A Nanobody Against a MerR-Family Regulator: Mutations at the Helical Site

The most distinctive residue of this site is an arginine on one of the target's helices, whose long, positively charged side chain the starting nanobody meets with both an aromatic ring and an acid. The target is a MerR-family regulatory protein from Verrucomicrobiaceae, a member of a family of DNA-binding transcription regulators. Every structure here, and every effect on binding, is a reasonable guess from a computer model and not a laboratory measurement; whether any of these designs really binds is unknown.

Target sequence: MSSAHSSPLPYESAETETRYSLEVIAELTGVDTATILHYREAGFIPPAERSPASQAIFDQEDLRQLRRIEHLRANCAVNDQGLRLILNLLDEVESLRQQVRQRW

Starting nanobody: QVQLVQSGGGLVQAGGSLRLSCAASVRNFSLYYVGWYRQAPGKQRELVADILANGRAVYADSGKGRFTISRDNAKNTVYLQMNRLKPEDTAVYYCHAEHVLLFTIEAWGQGTQVTVSS

The arginine is the target's R67. In the starting design, Y33 in CDR1 lies against it and hydrogen-bonds to its backbone, while D50 in CDR2 forms a salt bridge with it. CDR3 supplies most of the remaining interface: E98 pairs with the target's R64, L101 and L102 cover a greasy patch around H71, L72, L90 and V93, and F103, T104 and I105 run past R68, E94 and R97.

When E98→K is modelled, the complex with the target is predicted to be destabilized. In the best design so far, E98 in CDR3 forms a salt bridge with the target's R64. K98 is not placed reliably, so its own contacts cannot be read. The likely reason is charge: lysine is positive, like R64, and cannot replace the salt bridge. E98 stays.

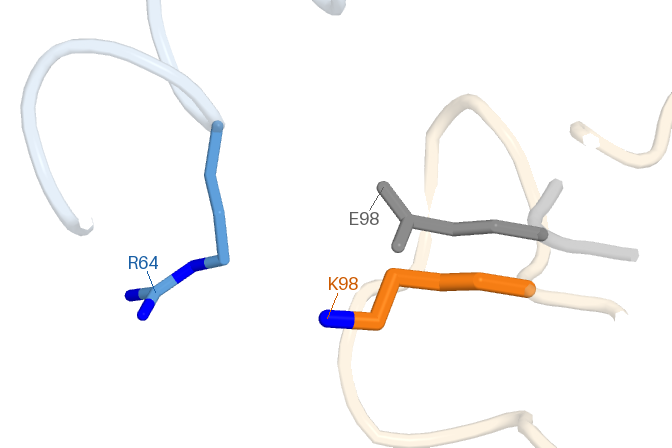
Close-up of E98→K near the target's R64, with the old side chain in gray, the new one in orange and the target's residue in blue. Only one of the repeated predictions is pictured each time, with dashes for its possible hydrogen bonds; the text counts only contacts that most of the models share.

It is the pair L31→I and L102→F that is evaluated next, and the resulting binder is predicted to be about as tight as the best design so far. I31, in CDR1, loses a slight contact with the target's H71. F102, in CDR3, still covers the target's L90, V93 and E94, as L102 does. Elsewhere, the binder's T104 loses a hydrogen bond to R97 and its L47 gains contact with L28. Presumably one large hydrophobic side chain substitutes for another at 102. Neither mutation is carried forward.

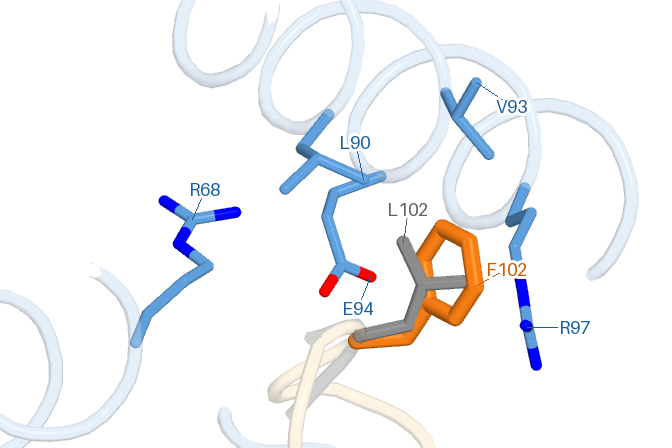
Close-up of L102→F beside the target's L90, V93 and E94, with R68 and R97 also drawn.

As for I105→N, the binder is expected to end up binding about as well as before. I105, near the end of CDR3, rests against the target's R97, whereas the smaller, polar N105 only grazes it. The lost contact therefore seems to contribute little in this setting. The best design so far keeps I105.

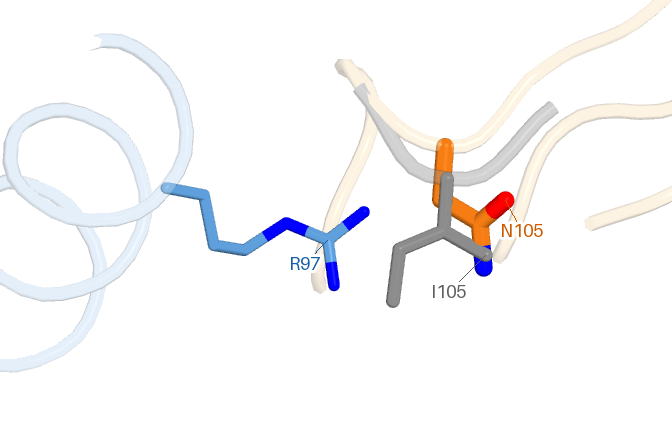
Close-up of I105→N beside the target's R97.

When R56→N and L101→N are modelled together, the complex is predicted to be destabilized. R56, in CDR2, makes only slight contact with the target's E27 and G30. L101, in CDR3, does more: its backbone hydrogen-bonds to R68, and its side chain covers H71, L72 and L90. Neither asparagine is positioned with confidence. A polar side chain probably suits the greasy patch at 101 poorly, but the pair cannot show which mutation costs more. Both are dropped.

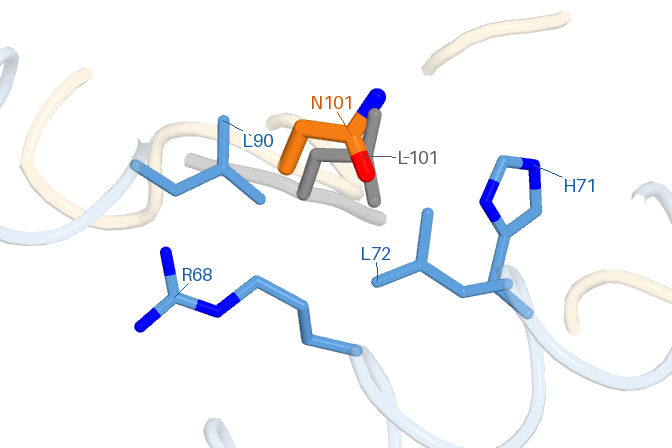
Close-up of L101→N among the target's R68, H71, L72 and L90.

It is V58→G together with F103→I that is evaluated here, and the resulting binder is predicted to be looser than the best design so far. V58, in CDR2, touches the target's E27 and L28 lightly. F103, in CDR3, lies across R64 and R68, and its backbone hydrogen-bonds to E94. The model gives no dependable position for either replacement. Both remove side-chain bulk, and I103 also lacks an aromatic ring, which may explain the loss without dividing it between them. V58 and F103 remain.

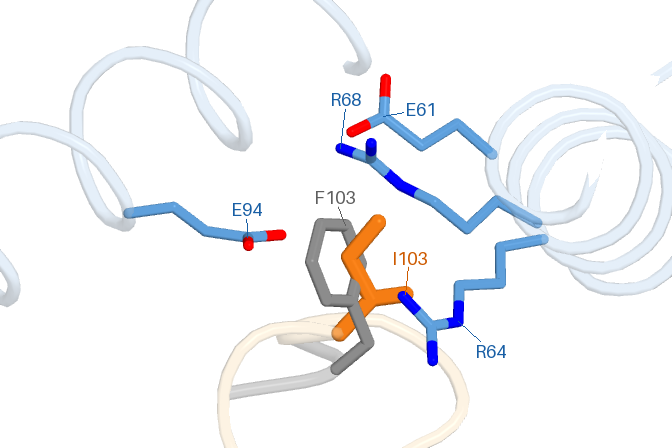
Close-up of F103→I with the target's E61, R64, R68 and E94.

As for R56→Y, the binder is predicted to end up binding better. Where R56 only brushes the target's E27 and G30, the side chain of Y56 hydrogen-bonds to the backbone of E27 and lies against T29 and G30. The binder also settles differently: Y33 loses its hydrogen bond to the backbone of R67, while L52 now rests against R67. Tyrosine probably suits this spot because it offers both an aromatic surface and a polar hydroxyl. This mutant becomes the best design so far.

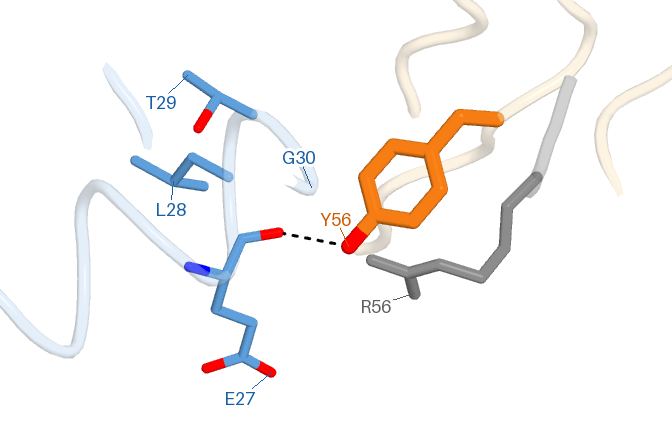
Close-up of R56→Y beside the target's E27, L28, T29 and G30.

When F103→W is modelled, the complex is predicted to be strongly stabilized. F103 lies against the target's R64 and R68; W103 covers both and reaches Q65 as well, while the backbone hydrogen bond to E94 is kept. The larger aromatic surface, well suited to lying along arginine side chains, is the probable reason. W103 is carried forward alongside Y56.

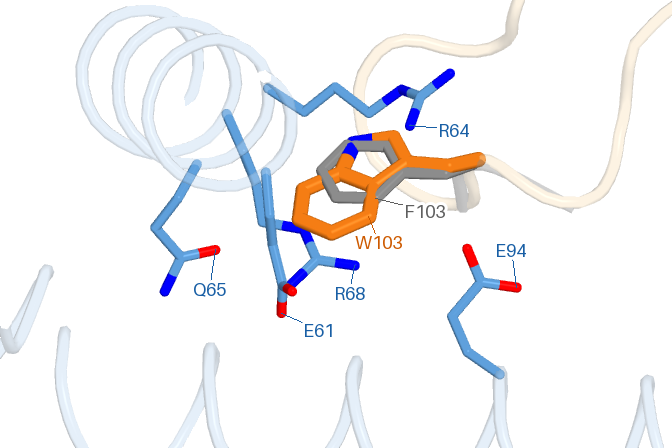
Close-up of F103→W with the target's E61, R64, Q65, R68 and E94.

It is Y56→F that is evaluated now, and the resulting binder is predicted to be looser than the best design so far. F56 loses the hydrogen bond to the backbone of the target's E27 and shifts from T29 and G30 to L28. Since phenylalanine is tyrosine without its hydroxyl, the missing polar group is the likely cause, though the whole pose also moves. Y56 stays.

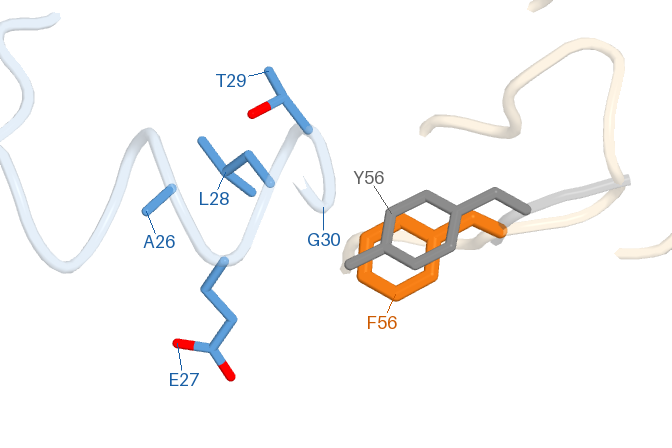
Close-up of Y56→F beside the target's A26, E27, L28, T29 and G30.

As for Y56→R combined with W103→H, the binder is expected to end up binding much worse. R56 holds no lasting contact with the target. H103 still touches R64 and R68, and its side chain hydrogen-bonds to the backbone of R64, but it no longer reaches Q65. New framework contacts, from R45 to P10 and from W108 to L9, do not make up the difference. Loss of aromatic surface at both positions is a plausible reason, with the shares unknown. Neither mutation is kept.

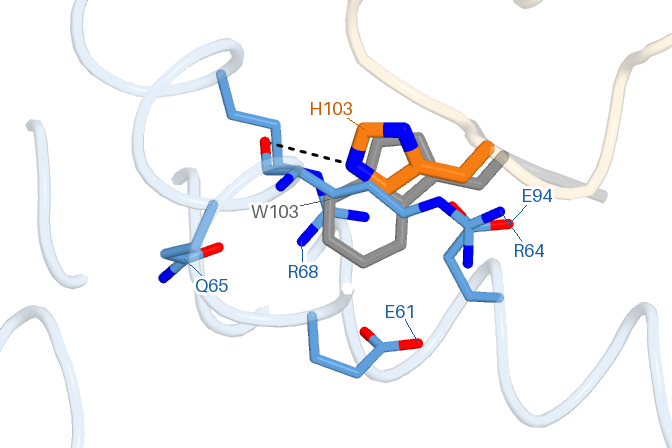
Close-up of W103→H with the target's E61, R64, Q65, R68 and E94.

When Y59→D and T104→E are modelled together, the complex is predicted to be strongly destabilized. Y59, in CDR2, has no steady contact with the target. T104, in CDR3, has many: its side chain hydrogen-bonds to E94 and R97, its backbone to E94 and R101. Neither new residue is placed reliably. A negative E104 close to the target's negative E94 may be repelled, but the pair does not isolate that effect. Both are rejected.

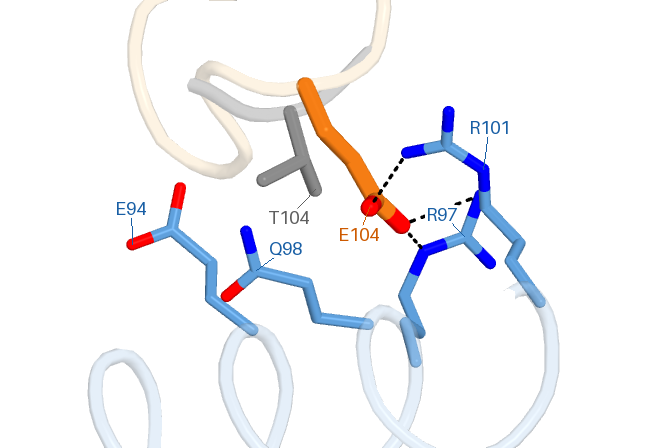
Close-up of T104→E with the target's E94, R97, Q98 and R101.

It is Y56→R alone that is evaluated here, and the resulting binder is predicted to be looser than the best design so far. R56 keeps contact with the target's G30 but loses T29 and the hydrogen bond to the backbone of E27. Arginine can form hydrogen bonds, yet it lacks the aromatic ring, which probably matters. The predicted loss is smaller than when W103→H accompanies it, suggesting that H103 adds to the damage. Y56 is retained.

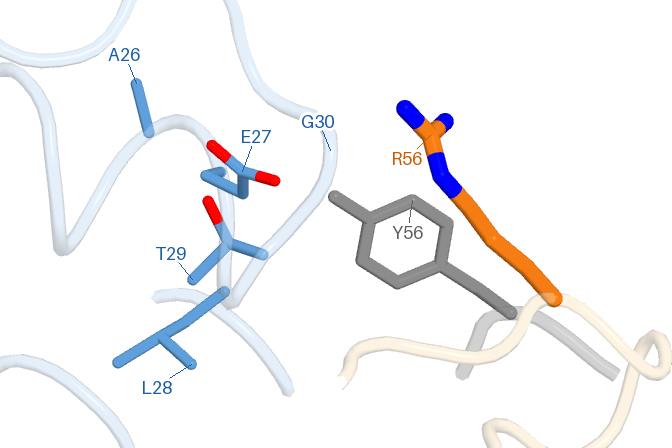
Close-up of Y56→R beside the target's A26, E27, L28, T29 and G30.

As for E98→D, the binder is predicted to end up binding worse. The salt bridge with the target's R64 survives, but the side-chain packing against that arginine does not. Aspartate has the same charge on a shorter side chain, so reach is the likely difference. E98 is kept.

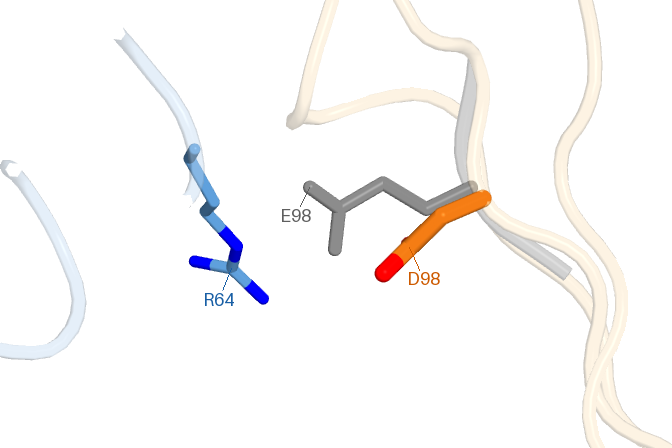
Close-up of E98→D near the target's R64.

When L52→I is modelled, the complex is predicted to be destabilized. L52, in CDR2, rests against the target's R67; I52 scarcely meets it, and the pose moves. The two side chains are equally greasy, so the difference probably lies in shape. The best design so far keeps L52.

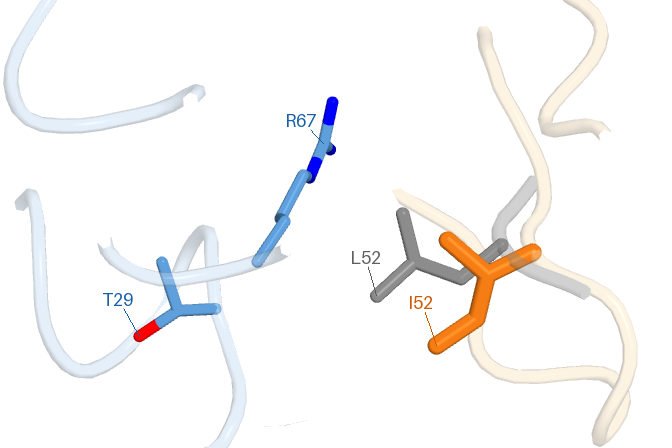
Close-up of L52→I with the target's T29 and R67.

It is L31→Q with L101→V that is evaluated next, and the resulting binder is predicted to be far looser than the best design so far. Q31 loses most of L31's contact with the target's H71. V101 keeps its backbone hydrogen bond to R68 and still touches L72 and L90. Elsewhere, E98, L102 and T104 lose packing against R64, V93 and Q98. Less hydrophobic surface at both positions may be responsible, but the effects cannot be separated. Neither mutation is carried forward.

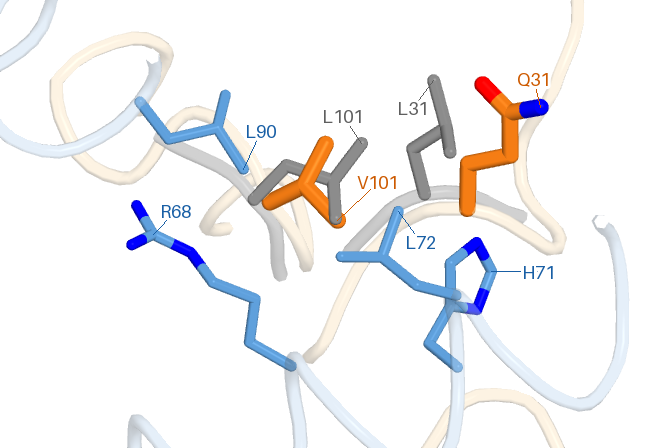
Close-up of L31→Q and L101→V around the target's R68, H71, L72 and L90.

As for L101→Q, the binder is expected to end up binding much worse. Its contacts look intact: the backbone hydrogen bond to R68 remains, L72 and L90 are still covered, and the side chain gains a hydrogen bond to H71. The likely penalty is placing a polar group against a greasy patch, which the new bond does not appear to repay. L101 stays.

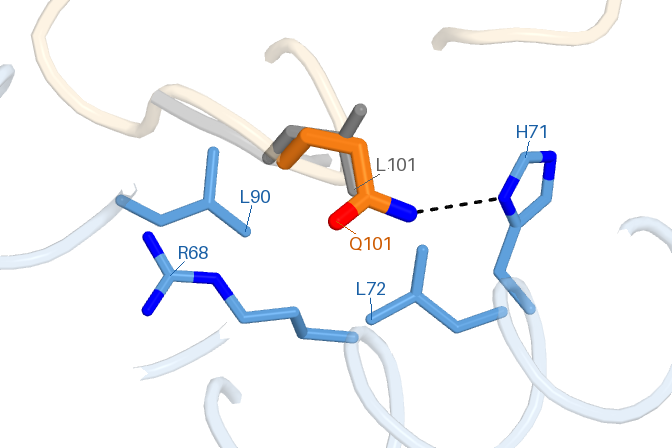
Close-up of L101→Q among the target's R68, H71, L72 and L90.

When Y56→Q is modelled, the complex is predicted to be strongly destabilized. Q56 only grazes the target's E27, losing the hydrogen bond to its backbone and the contacts with T29 and G30. With the shift in pose, L52 also leaves R67 and E98 no longer lies against R64. Glutamine is polar but has no ring, which again points to the value of an aromatic side chain. Y56 remains.

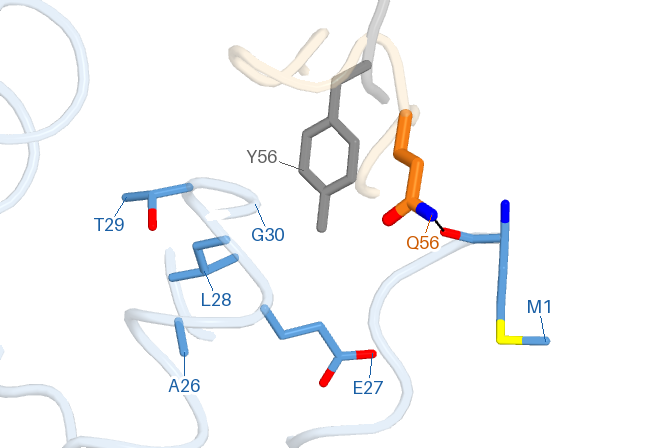
Close-up of Y56→Q with the target's M1, A26, E27, L28, T29 and G30.

It is Y33→D together with T104→S that is evaluated here, and the resulting binder is predicted to be tighter than the best design so far. D33 touches the target's R67 less than Y33 does, though its negative charge may suit this positive neighbourhood. S104 keeps the side-chain hydrogen bonds to E94 and R97 and the backbone bond to E94, but loses the one to R101. Serine retains threonine's hydroxyl in a smaller side chain. The gain belongs to the pair, and both mutations are carried forward.

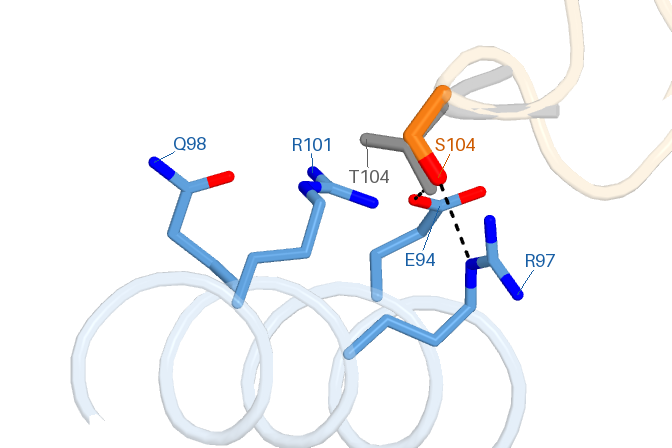
Close-up of T104→S with the target's E94, R97, Q98 and R101.

As for L52→M with V100→Y, the binder is predicted to end up binding much worse. On paper the contacts grow: M52 touches the target's T29, R67 and H71, Y100 hydrogen-bonds to N75, and D33 hydrogen-bonds to H71. Y100 does, however, lose V100's contact with R67. These contacts do not explain so large a loss. L52 and V100 are kept.

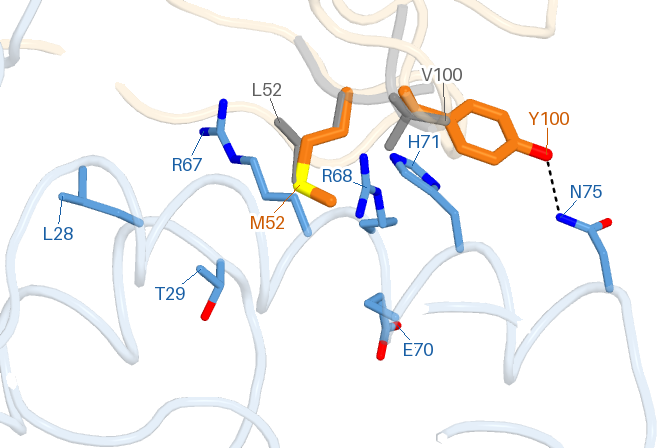
Close-up of L52→M and V100→Y with the target's L28, T29, R67, R68, E70, H71 and N75.

The best design overall therefore carries Y33→D, R56→Y, F103→W and T104→S, and is predicted to bind far more tightly than the starting nanobody.

Final nanobody: QVQLVQSGGGLVQAGGSLRLSCAASVRNFSLYDVGWYRQAPGKQRELVADILANGYAVYADSGKGRFTISRDNAKNTVYLQMNRLKPEDTAVYYCHAEHVLLWSIEAWGQGTQVTVSS

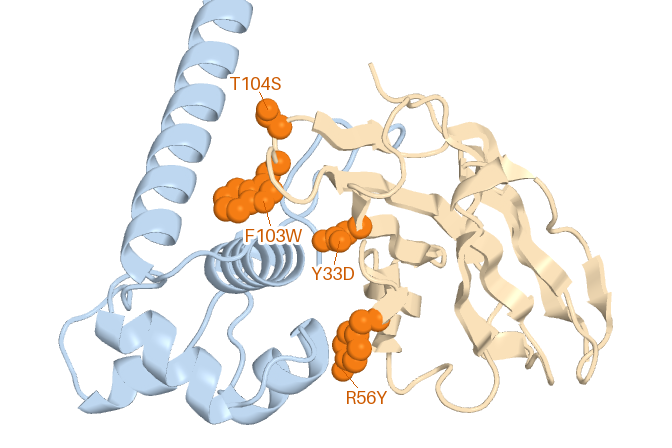
The whole final complex, with the target in pale blue, the binder in pale orange and the side chains that differ from the start as orange spheres.

Taken together, the predictions favor a binder that meets this target's arginines with aromatic surface and negative charge, and its greasy patch with leucine. Position 103 wants a large aromatic side chain against R64, Q65 and R68, with tryptophan favored over phenylalanine. Position 56 wants tyrosine, ring and hydroxyl together, beside E27, T29 and G30; phenylalanine, arginine and glutamine are all predicted to be worse. Position 98 wants glutamate facing R64, since aspartate appears too short and lysine has the wrong charge. Position 101 wants leucine over L72 and L90: glutamine alone is costly, while asparagine and valine fail only in company, so their own costs are uncertain. Leucine is also favored over isoleucine at 52, beside R67.

Other lessons are looser. A small hydroxyl side chain at 104 fits well near E94 and R97, and glutamate there is best avoided, although both of its replacements were modelled alongside another mutation. Aspartate at 33 is likewise supported only as part of a pair. D50 keeps its salt bridge with R67 in the final model, but no replacement has been tried. Positions 102 and 105 seem more forgiving, at least in the starting design. Above all, a new contact is not a gain in itself: the predictions disfavor polar side chains on the greasy patch even when they find a hydrogen bond there.